Designing a minibinder against a PIN domain-containing protein

This site on a PIN domain-containing protein from the Patescibacteria group posed a problem of mixed chemistry. Aromatic and aliphatic side chains lay among acidic and basic ones on a mostly helical surface, so a binder had to cover nonpolar groups while leaving charged groups a partner or access to water.

Target sequence: MKTSVIDANIIIRFLLHDHPSLSSLAKSIFLKAEQGKIKLYFDEVVIAEVVWTLSSFYKIKKADLVDRMEKLLSQDWVVNSKKNIIHKALLLYASSNLDYIDCWVYIVSKSQGMTLKTFDKKLKKLSLTT

Starting design, a 76-residue minibinder: SAEALERRLRRMEAQFEEIRRRVARMTPEEVEEAAALLRGVRRFLGGLPLSWAFSRRGKEVFRALNDASARVEARQ

Here is the predicted structure of the unmutated complex.
Amino acid sequence: MKTSVIDANIIIRFLLHDHPSLSSLAKSIFLKAEQGKIKLYFDEVVIAEVVWTLSSFYKIKKADLVDRMEKLLSQDWVVNSKKNIIHKALLLYASSNLDYIDCWVYIVSKSQGMTLKTFDKKLKKLSLTT
Amino acid sequence: SAEALERRLRRMEAQFEEIRRRVARMTPEEVEEAAALLRGVRRFLGGLPLSWAFSRRGKEVFRALNDASARVEARQ
């Protein structure tokens, strides 16, 4: 079974269903994955771009954005060795006032036993309570 | 069958509710057990079609799963 890298625009078109041809093409790619013909690699950088685009450009609220992302990322044909870290970062994002990248760096530091160097007071405070 | 799936989903929802009620009082070992249970549930739901996940029922179940997951994650 082959694994393909998926870019942010395919994910965005699928989640928004806002383009008559590109959203249909995105859906067909996901249908192939559901049929077991392909696995889709969701890169952590691509996920960060999707989250930023949906929140900052399309103004989708955090709760709705995270619900949609978690439905995709929970699929067994969506692969990434850091998938557990991505899940934790999205859940923190939904439950905090932090942007996604701050959630990502915090979760990476916590899950890998690293100290977090930051000028951000919220992140500094959060890392001290762990 | 659809009936069997619904029964399993209701059992999962009961587990989410139990976790939500108890998470503040769980021991660290109980938190790890809850986290593992929720990962297993997420894996099971990930085998269901996207059409189900984006249905009204799928949205309800995923919302409950994500809320329970966030509460457990906050304890870790």
């Amino acid at each position: 079974m082959k694994t393909s890298v998926i870019d942010a625009n395919i994910i965005i078109r699928f989640l928004l269903h806002d383009h008559p041809s590109l959203s249909s093409l995105a859906k067909s790619i996901f249908l192939k994955a559901e049929q077991g013909k392909i696995k889709l690699y969701f890169d952590e950088v691509v996920i960060a771009e999707v989250v930023w685009t949906l929140s900052s450009f399309y103004k989708i609220k955090k709760a709705d954005l995270v619900d949609r992302m978690e439905k995709l990322l929970s699929q067994d044909w969506v692969v990434n060795s850091k998938k557990n870290i991505i899940h934790k970062a999205l859940l923190l994002y939904a439950s905090s006032n932090l942007d996604y990248i701050d959630c990502w760096v915090y979760i990476v530091s916590k899950s890998q036993g690293m100290t977090l160097k930051t000028f951000d007071k919220k992140l500094k405070k959060l890392s001290l309570t762990t | 069958s659809a009936e069997a799936l619904e029964r399993r989903l209701r059992r999962m929802e009961a587990q989410f509710e139990e976790i939500r009620r108890r998470v503040a009082r769980m021991t660290p070992e109980e938190v790890e057990e809850a986290a593992a249970l929720l990962r297993g549930v997420r894996r099971f739901l990930g085998g269901l079609p996207l059409s189900w996940a984006f249905s009204r029922r799928g949205k309800e179940v995923f919302r409950a799963l994500n809320d329970a997951s966030a509460r457990v994650e906050a304890r870790q």

All structures and outcomes here were predicted by computation, and none was measured in an experiment.

In the starting model, binder helix 2 met the target through R42 and G46, helix 3 through L50, A53 and F54, and helix 4 through F62, N66 and E73, with the terminal Q76 also in contact. Each trial made one change to the parent sequence, meaning the best design up to that point.

Trial 1 made E73D, and binding was expected to increase relative to the parent sequence. The helix 4 glutamate had rested against target K88, and the aspartate did the same. A shorter acid may have kept its charge near the lysine with less flexibility to lose, although the contacts did not distinguish the two. E73D was carried forward.

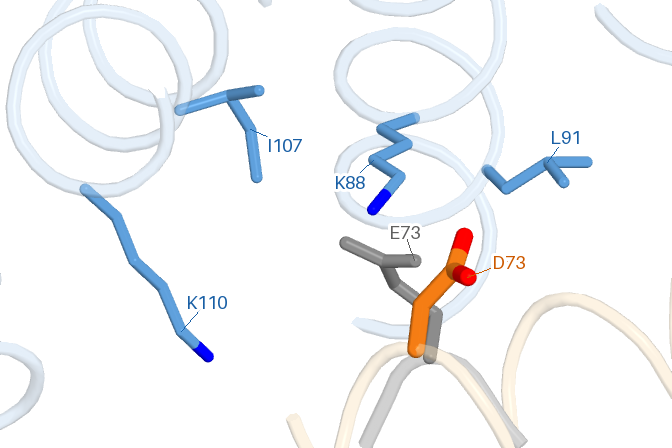
E73D near target K88, L91, I107 and K110, with the old side chain gray, the new one orange and target residues blue. Each close-up shows one of several predicted models, with close polar atoms joined by dashes; the discussion ignores those that don't recur across predictions.

In trial 2, A70M in the binder left predicted binding about as it was. The helix 4 alanine only grazed target L91 and S95, whereas methionine was long enough to lie against both. The fuller contact brought no clear benefit, and the parent sequence kept its alanine.

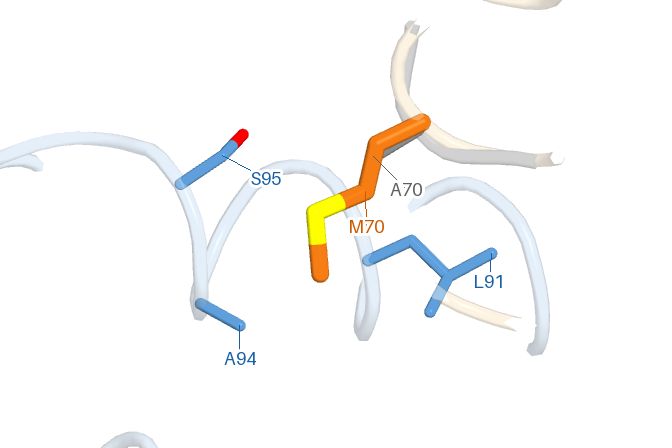
A70M beside target L91, A94 and S95.

With G46A in trial 3, the modelled interaction was severely undermined. The glycine, in helix 2, had formed a main-chain hydrogen bond with the backbone of target D76, and the variant could not be placed reliably on the target. Such a close approach of two backbones probably left no room for even a methyl group.

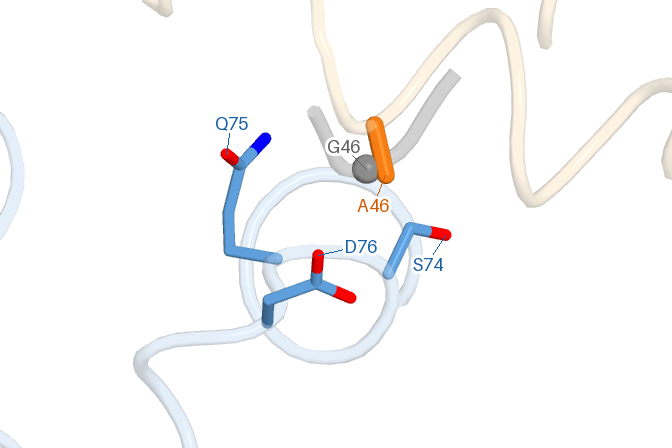
G46A beside target S74, Q75 and D76.

Predicted binding with R42E, in trial 4, worsened sharply. The helix 2 arginine had made a salt bridge with target E70 and a hydrogen bond to S74, while lying along S74 and H87. The variant yielded no dependable complex. Glutamate presumably both removed the ion pair and put a negative charge near the target's acid.

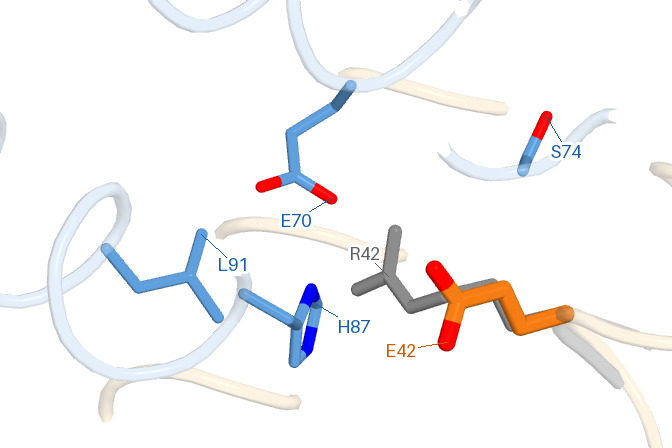
R42E with target E70, S74, H87 and L91.

Trial 5 examined L50H, and the computed result was a large loss relative to the parent sequence. The helix 3 leucine had nestled among target F14, F30, L72, Q75 and W77, with a backbone hydrogen bond to E34. No convincing binding mode emerged with histidine, whose flat, polar ring was probably a poor match for this largely hydrophobic pocket.

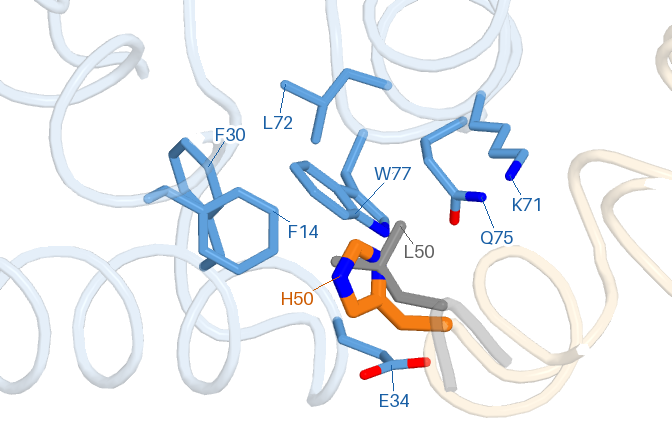
L50H overlaid on the parent pose, among target F14, F30, L72, Q75 and W77.

Once A70R was introduced in trial 6, binding was expected to stay about level with the parent sequence. Like methionine, arginine reached target L91 and S95, which alanine had only brushed, but binder A53 lost its contact with target K71. Extra reach again gave no net advantage, and the change was not kept.

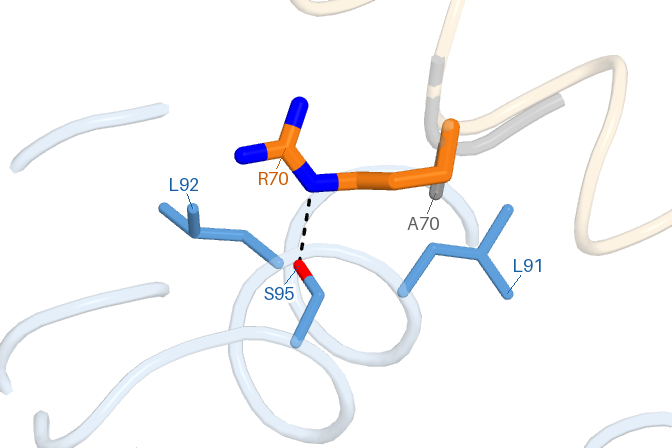
A70R beside target L91, L92 and S95.

In trial 7, L50N greatly weakened predicted binding. Leucine's fit against target F14, F30, L72 and W77 gave way to an uncertain placement of the binder. Asparagine is fairly close to leucine in shape, which suggested that polarity was the difficulty, since an amide is costly to bury without hydrogen-bonding partners.

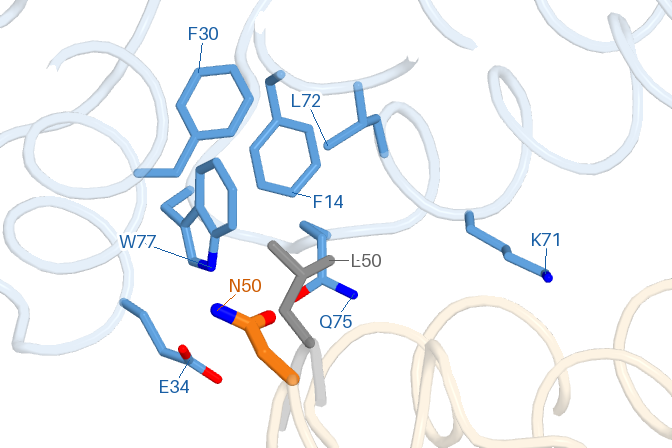
L50N overlaid on the parent pose, among target F14, F30, L72, Q75 and W77.

Owing to N66Y in trial 8, the computed interaction was badly undermined. The helix 4 asparagine had fitted against target E70 and L91, and with tyrosine the partners had no well-defined arrangement. The aromatic ring may have been too large for the space between the binder and target helices.

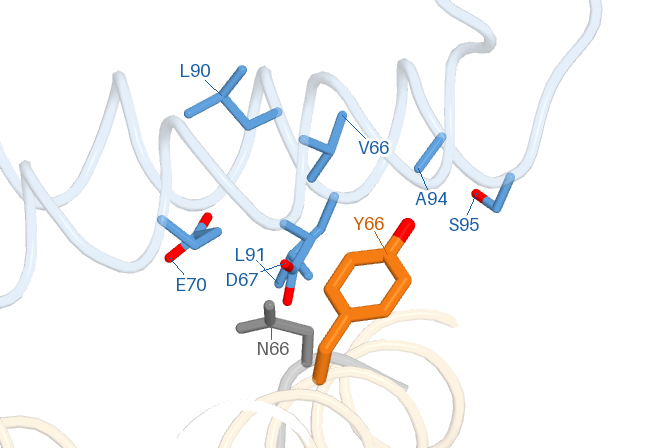
N66Y with target D67, E70, L90, L91 and A94.

With Q76R in trial 9, predicted binding worsened greatly. In the parent sequence, the binder's terminal glutamine made a hydrogen bond to target K88 and a backbone hydrogen bond to K110. Arginine preserved the bond to K110 but traded the one to K88 for a close approach of positive charges, a likely source of repulsion.

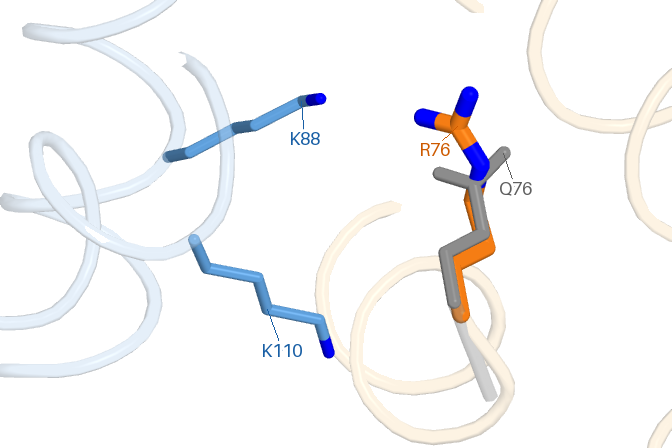
Q76R beside target K88 and K110.

Trial 10 tested L48R, and the prediction was a heavy loss against the parent sequence. This leucine, in the binder loop before helix 3, had made only glancing contact with target E34 and Q75, yet the variant could not be positioned with any certainty. The contacts did not explain so large an effect. The leucine may have helped to shape the segment between binder G46 and L50.

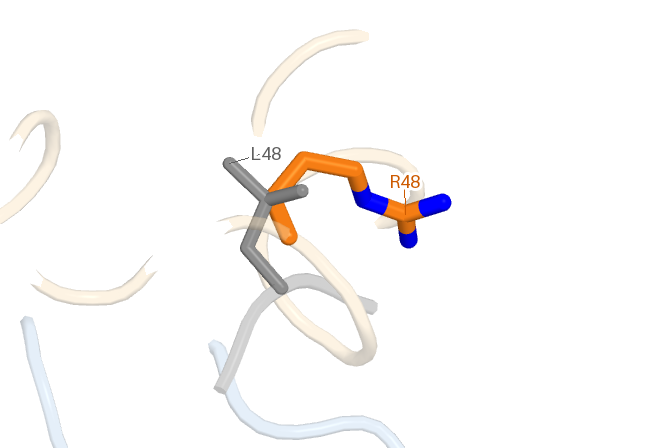
L48R overlaid on the parent pose, with no target residue near enough to draw.

When trial 11 introduced L50P, binding was expected to fall far below that of the parent sequence. No trustworthy complex was obtained. Proline could probably not reach as far as leucine toward target F14, F30 and W77, and its lack of an amide hydrogen may have cost the backbone bond to E34. Being nonpolar was apparently not enough at this position.

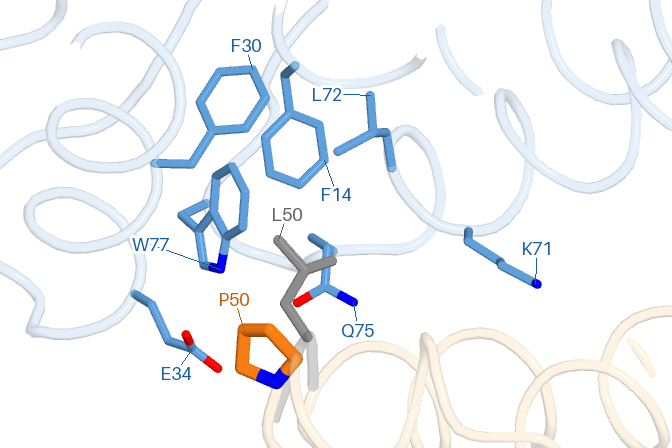
L50P overlaid on the parent pose, among target F14, F30, E34, L72 and W77.

In trial 12, N66K strongly weakened modelled binding. The lysine kept asparagine's contact with target L91 and formed a salt bridge with D67, but no longer lay against E70. The new ion pair evidently did not compensate for what was disturbed. Together with the tyrosine result, this suggested that position 66 of the binder suited a compact side chain.

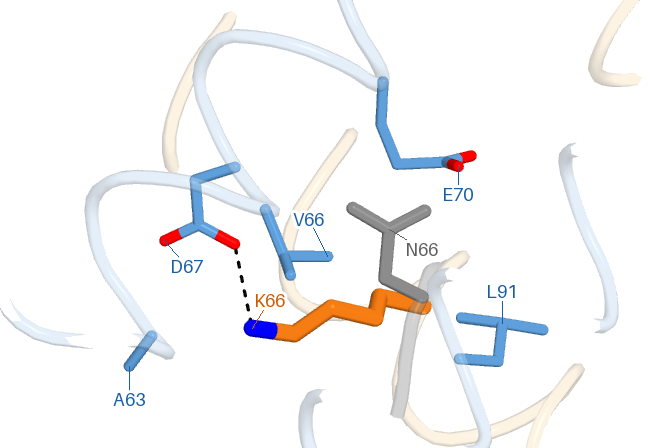
N66K with target V66, D67, E70 and L91.

After T27P in trial 13, the predicted interaction was essentially undisturbed. Neither threonine nor proline made a lasting contact with the target from this binder loop, which seemed to tolerate a more restricted backbone without benefiting from it. The threonine stayed.

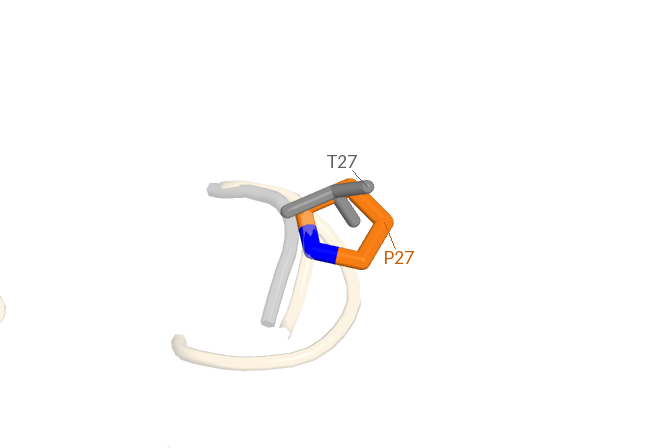
T27P, with no target residue near enough to draw.

Computed binding with V41I, in trial 14, improved. Neither side chain consistently touched the target, so direct contacts did not account for the gain. The position lay in helix 2 next to binder R42, and one possibility was that the extra carbon improved the binder's own packing and steadied that helix. V41I joined E73D in the parent sequence.

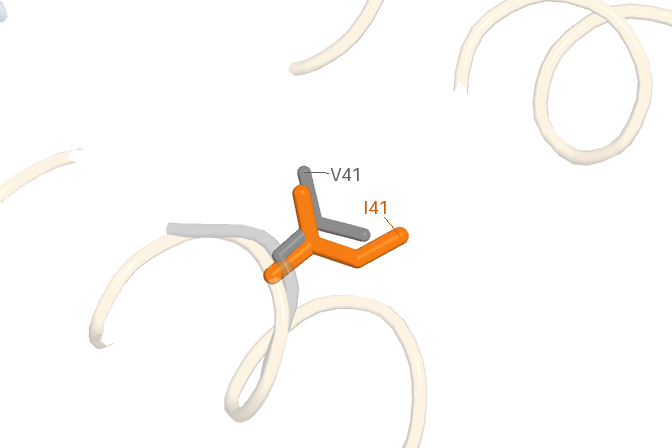
V41I, with no target residue near enough to draw.

Trial 15 examined A70M on this parent sequence, and the predicted result was a gain. Methionine settled against target L91, which alanine had scarcely reached, and binder D73 went from simply touching target K88 to forming a salt bridge with it. The same change had been neutral in trial 2, and the two parents differed only by V41I, so its value appeared to depend on that background, though the contacts did not show how. A70M was carried forward.

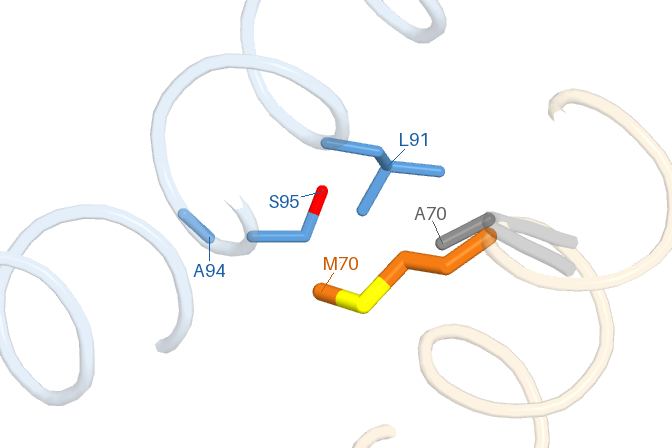
A70M alongside target L91, A94 and S95.

With G47S in trial 16, binding was expected to remain roughly level with the parent sequence. Glycine and serine alike only skimmed target D76 from the end of binder helix 2. There seemed to be room for a small polar side chain but little for it to do, and the change was not adopted.

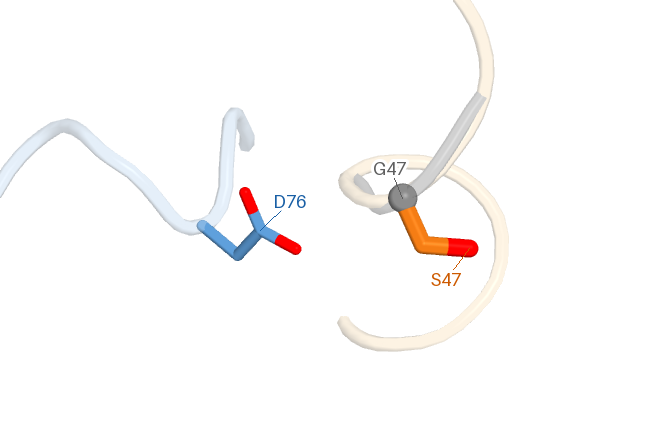
G47S beside target D76.

In trial 17, G46D drastically weakened predicted binding. Glycine had allowed the binder's main chain to hydrogen-bond with that of target D76, whereas the variant found no reliable position on the target. Repulsion between the aspartates may have contributed, but neutral alanine had also fared badly, so the simpler inference was that a side chain did not fit here.

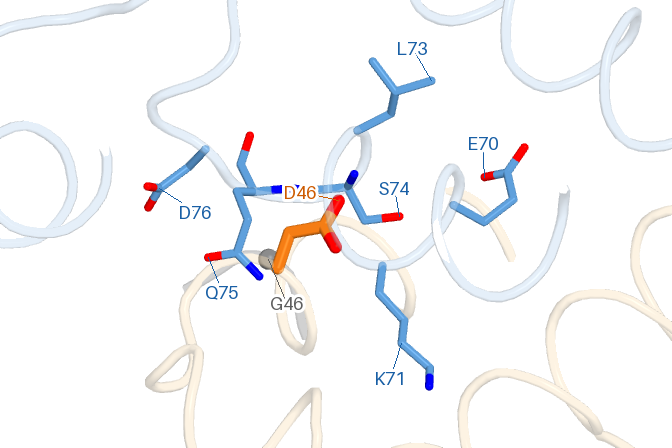
G46D overlaid on the parent pose, near target L73, S74, Q75 and D76.

Trial 18 applied Q76R to the updated parent sequence, and the modelled interaction was again severely undermined. The backbone bond to target K110 survived, but glutamine's hydrogen bond to K88 was replaced by a like charge close by. Binder D73 also lost its salt bridge with K88, suggesting that the arginine disturbed the wider polar arrangement around that lysine.

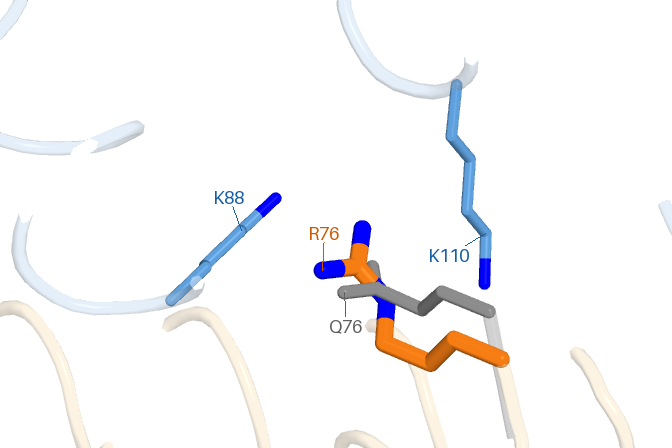
Q76R alongside target K88 and K110.

Predicted binding with A53P, in trial 19, worsened by a wide margin. The helix 3 alanine had rested on target K71, and the proline variant kept that contact and added a backbone hydrogen bond to the same residue. The contacts therefore did not explain the loss. Proline may have strained the helix that also presented binder L50 and F54.

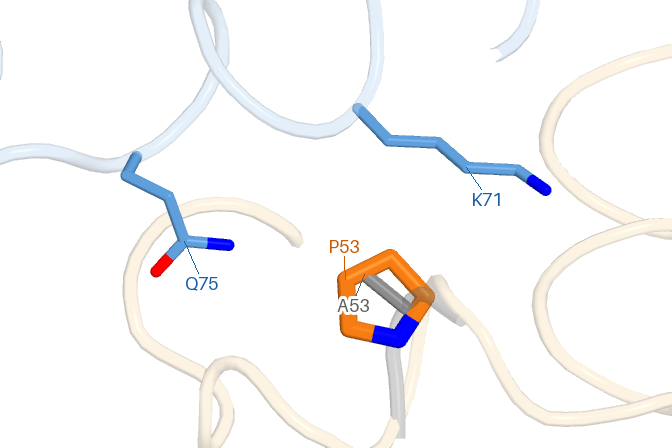
A53P beside target K71 and Q75.

The best design overall was E73D+V41I+A70M. Its interface was modelled with confidence, and it was predicted to bind far better than the starting design.

Final sequence: SAEALERRLRRMEAQFEEIRRRVARMTPEEVEEAAALLRGIRRFLGGLPLSWAFSRRGKEVFRALNDASMRVDARQ

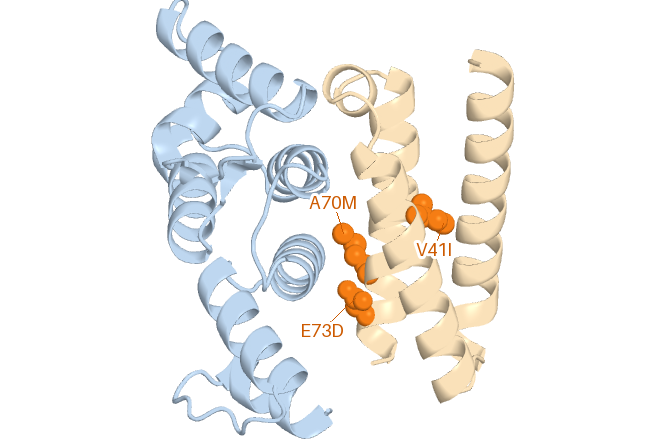
The whole final complex, with the target pale blue, the binder pale orange and the side chains changed by E73D+V41I+A70M as orange spheres.

Taken together, the predictions favored a binder that kept leucine at 50 for the pocket of target F14, F30, L72 and W77, glycine at 46 for the backbone approach to target D76, and arginine at 42 for target E70 and S74. Binder A53, F54, K59 and F62 gathered around target K71, although only A53 of these was varied. Along helix 4 and the terminus, the predictions favored a compact asparagine at 66, methionine at 70 against target L91, and aspartate at 73 with neutral glutamine at 76 as partners for target K88. They also favored isoleucine at 41 and leucine at 48, which had little or no target contact, and the methionine helped only once I41 was present.

The changes to avoid in the binder, by the same predictions, were polar residues at 50, proline at 50 or 53, a side chain at 46, an acid at 42, long or bulky residues at 66, and arginine at 48 or 76. A new salt bridge or hydrogen bond did not by itself signal better predicted binding, and the gains came from modest changes that left the central contacts in place.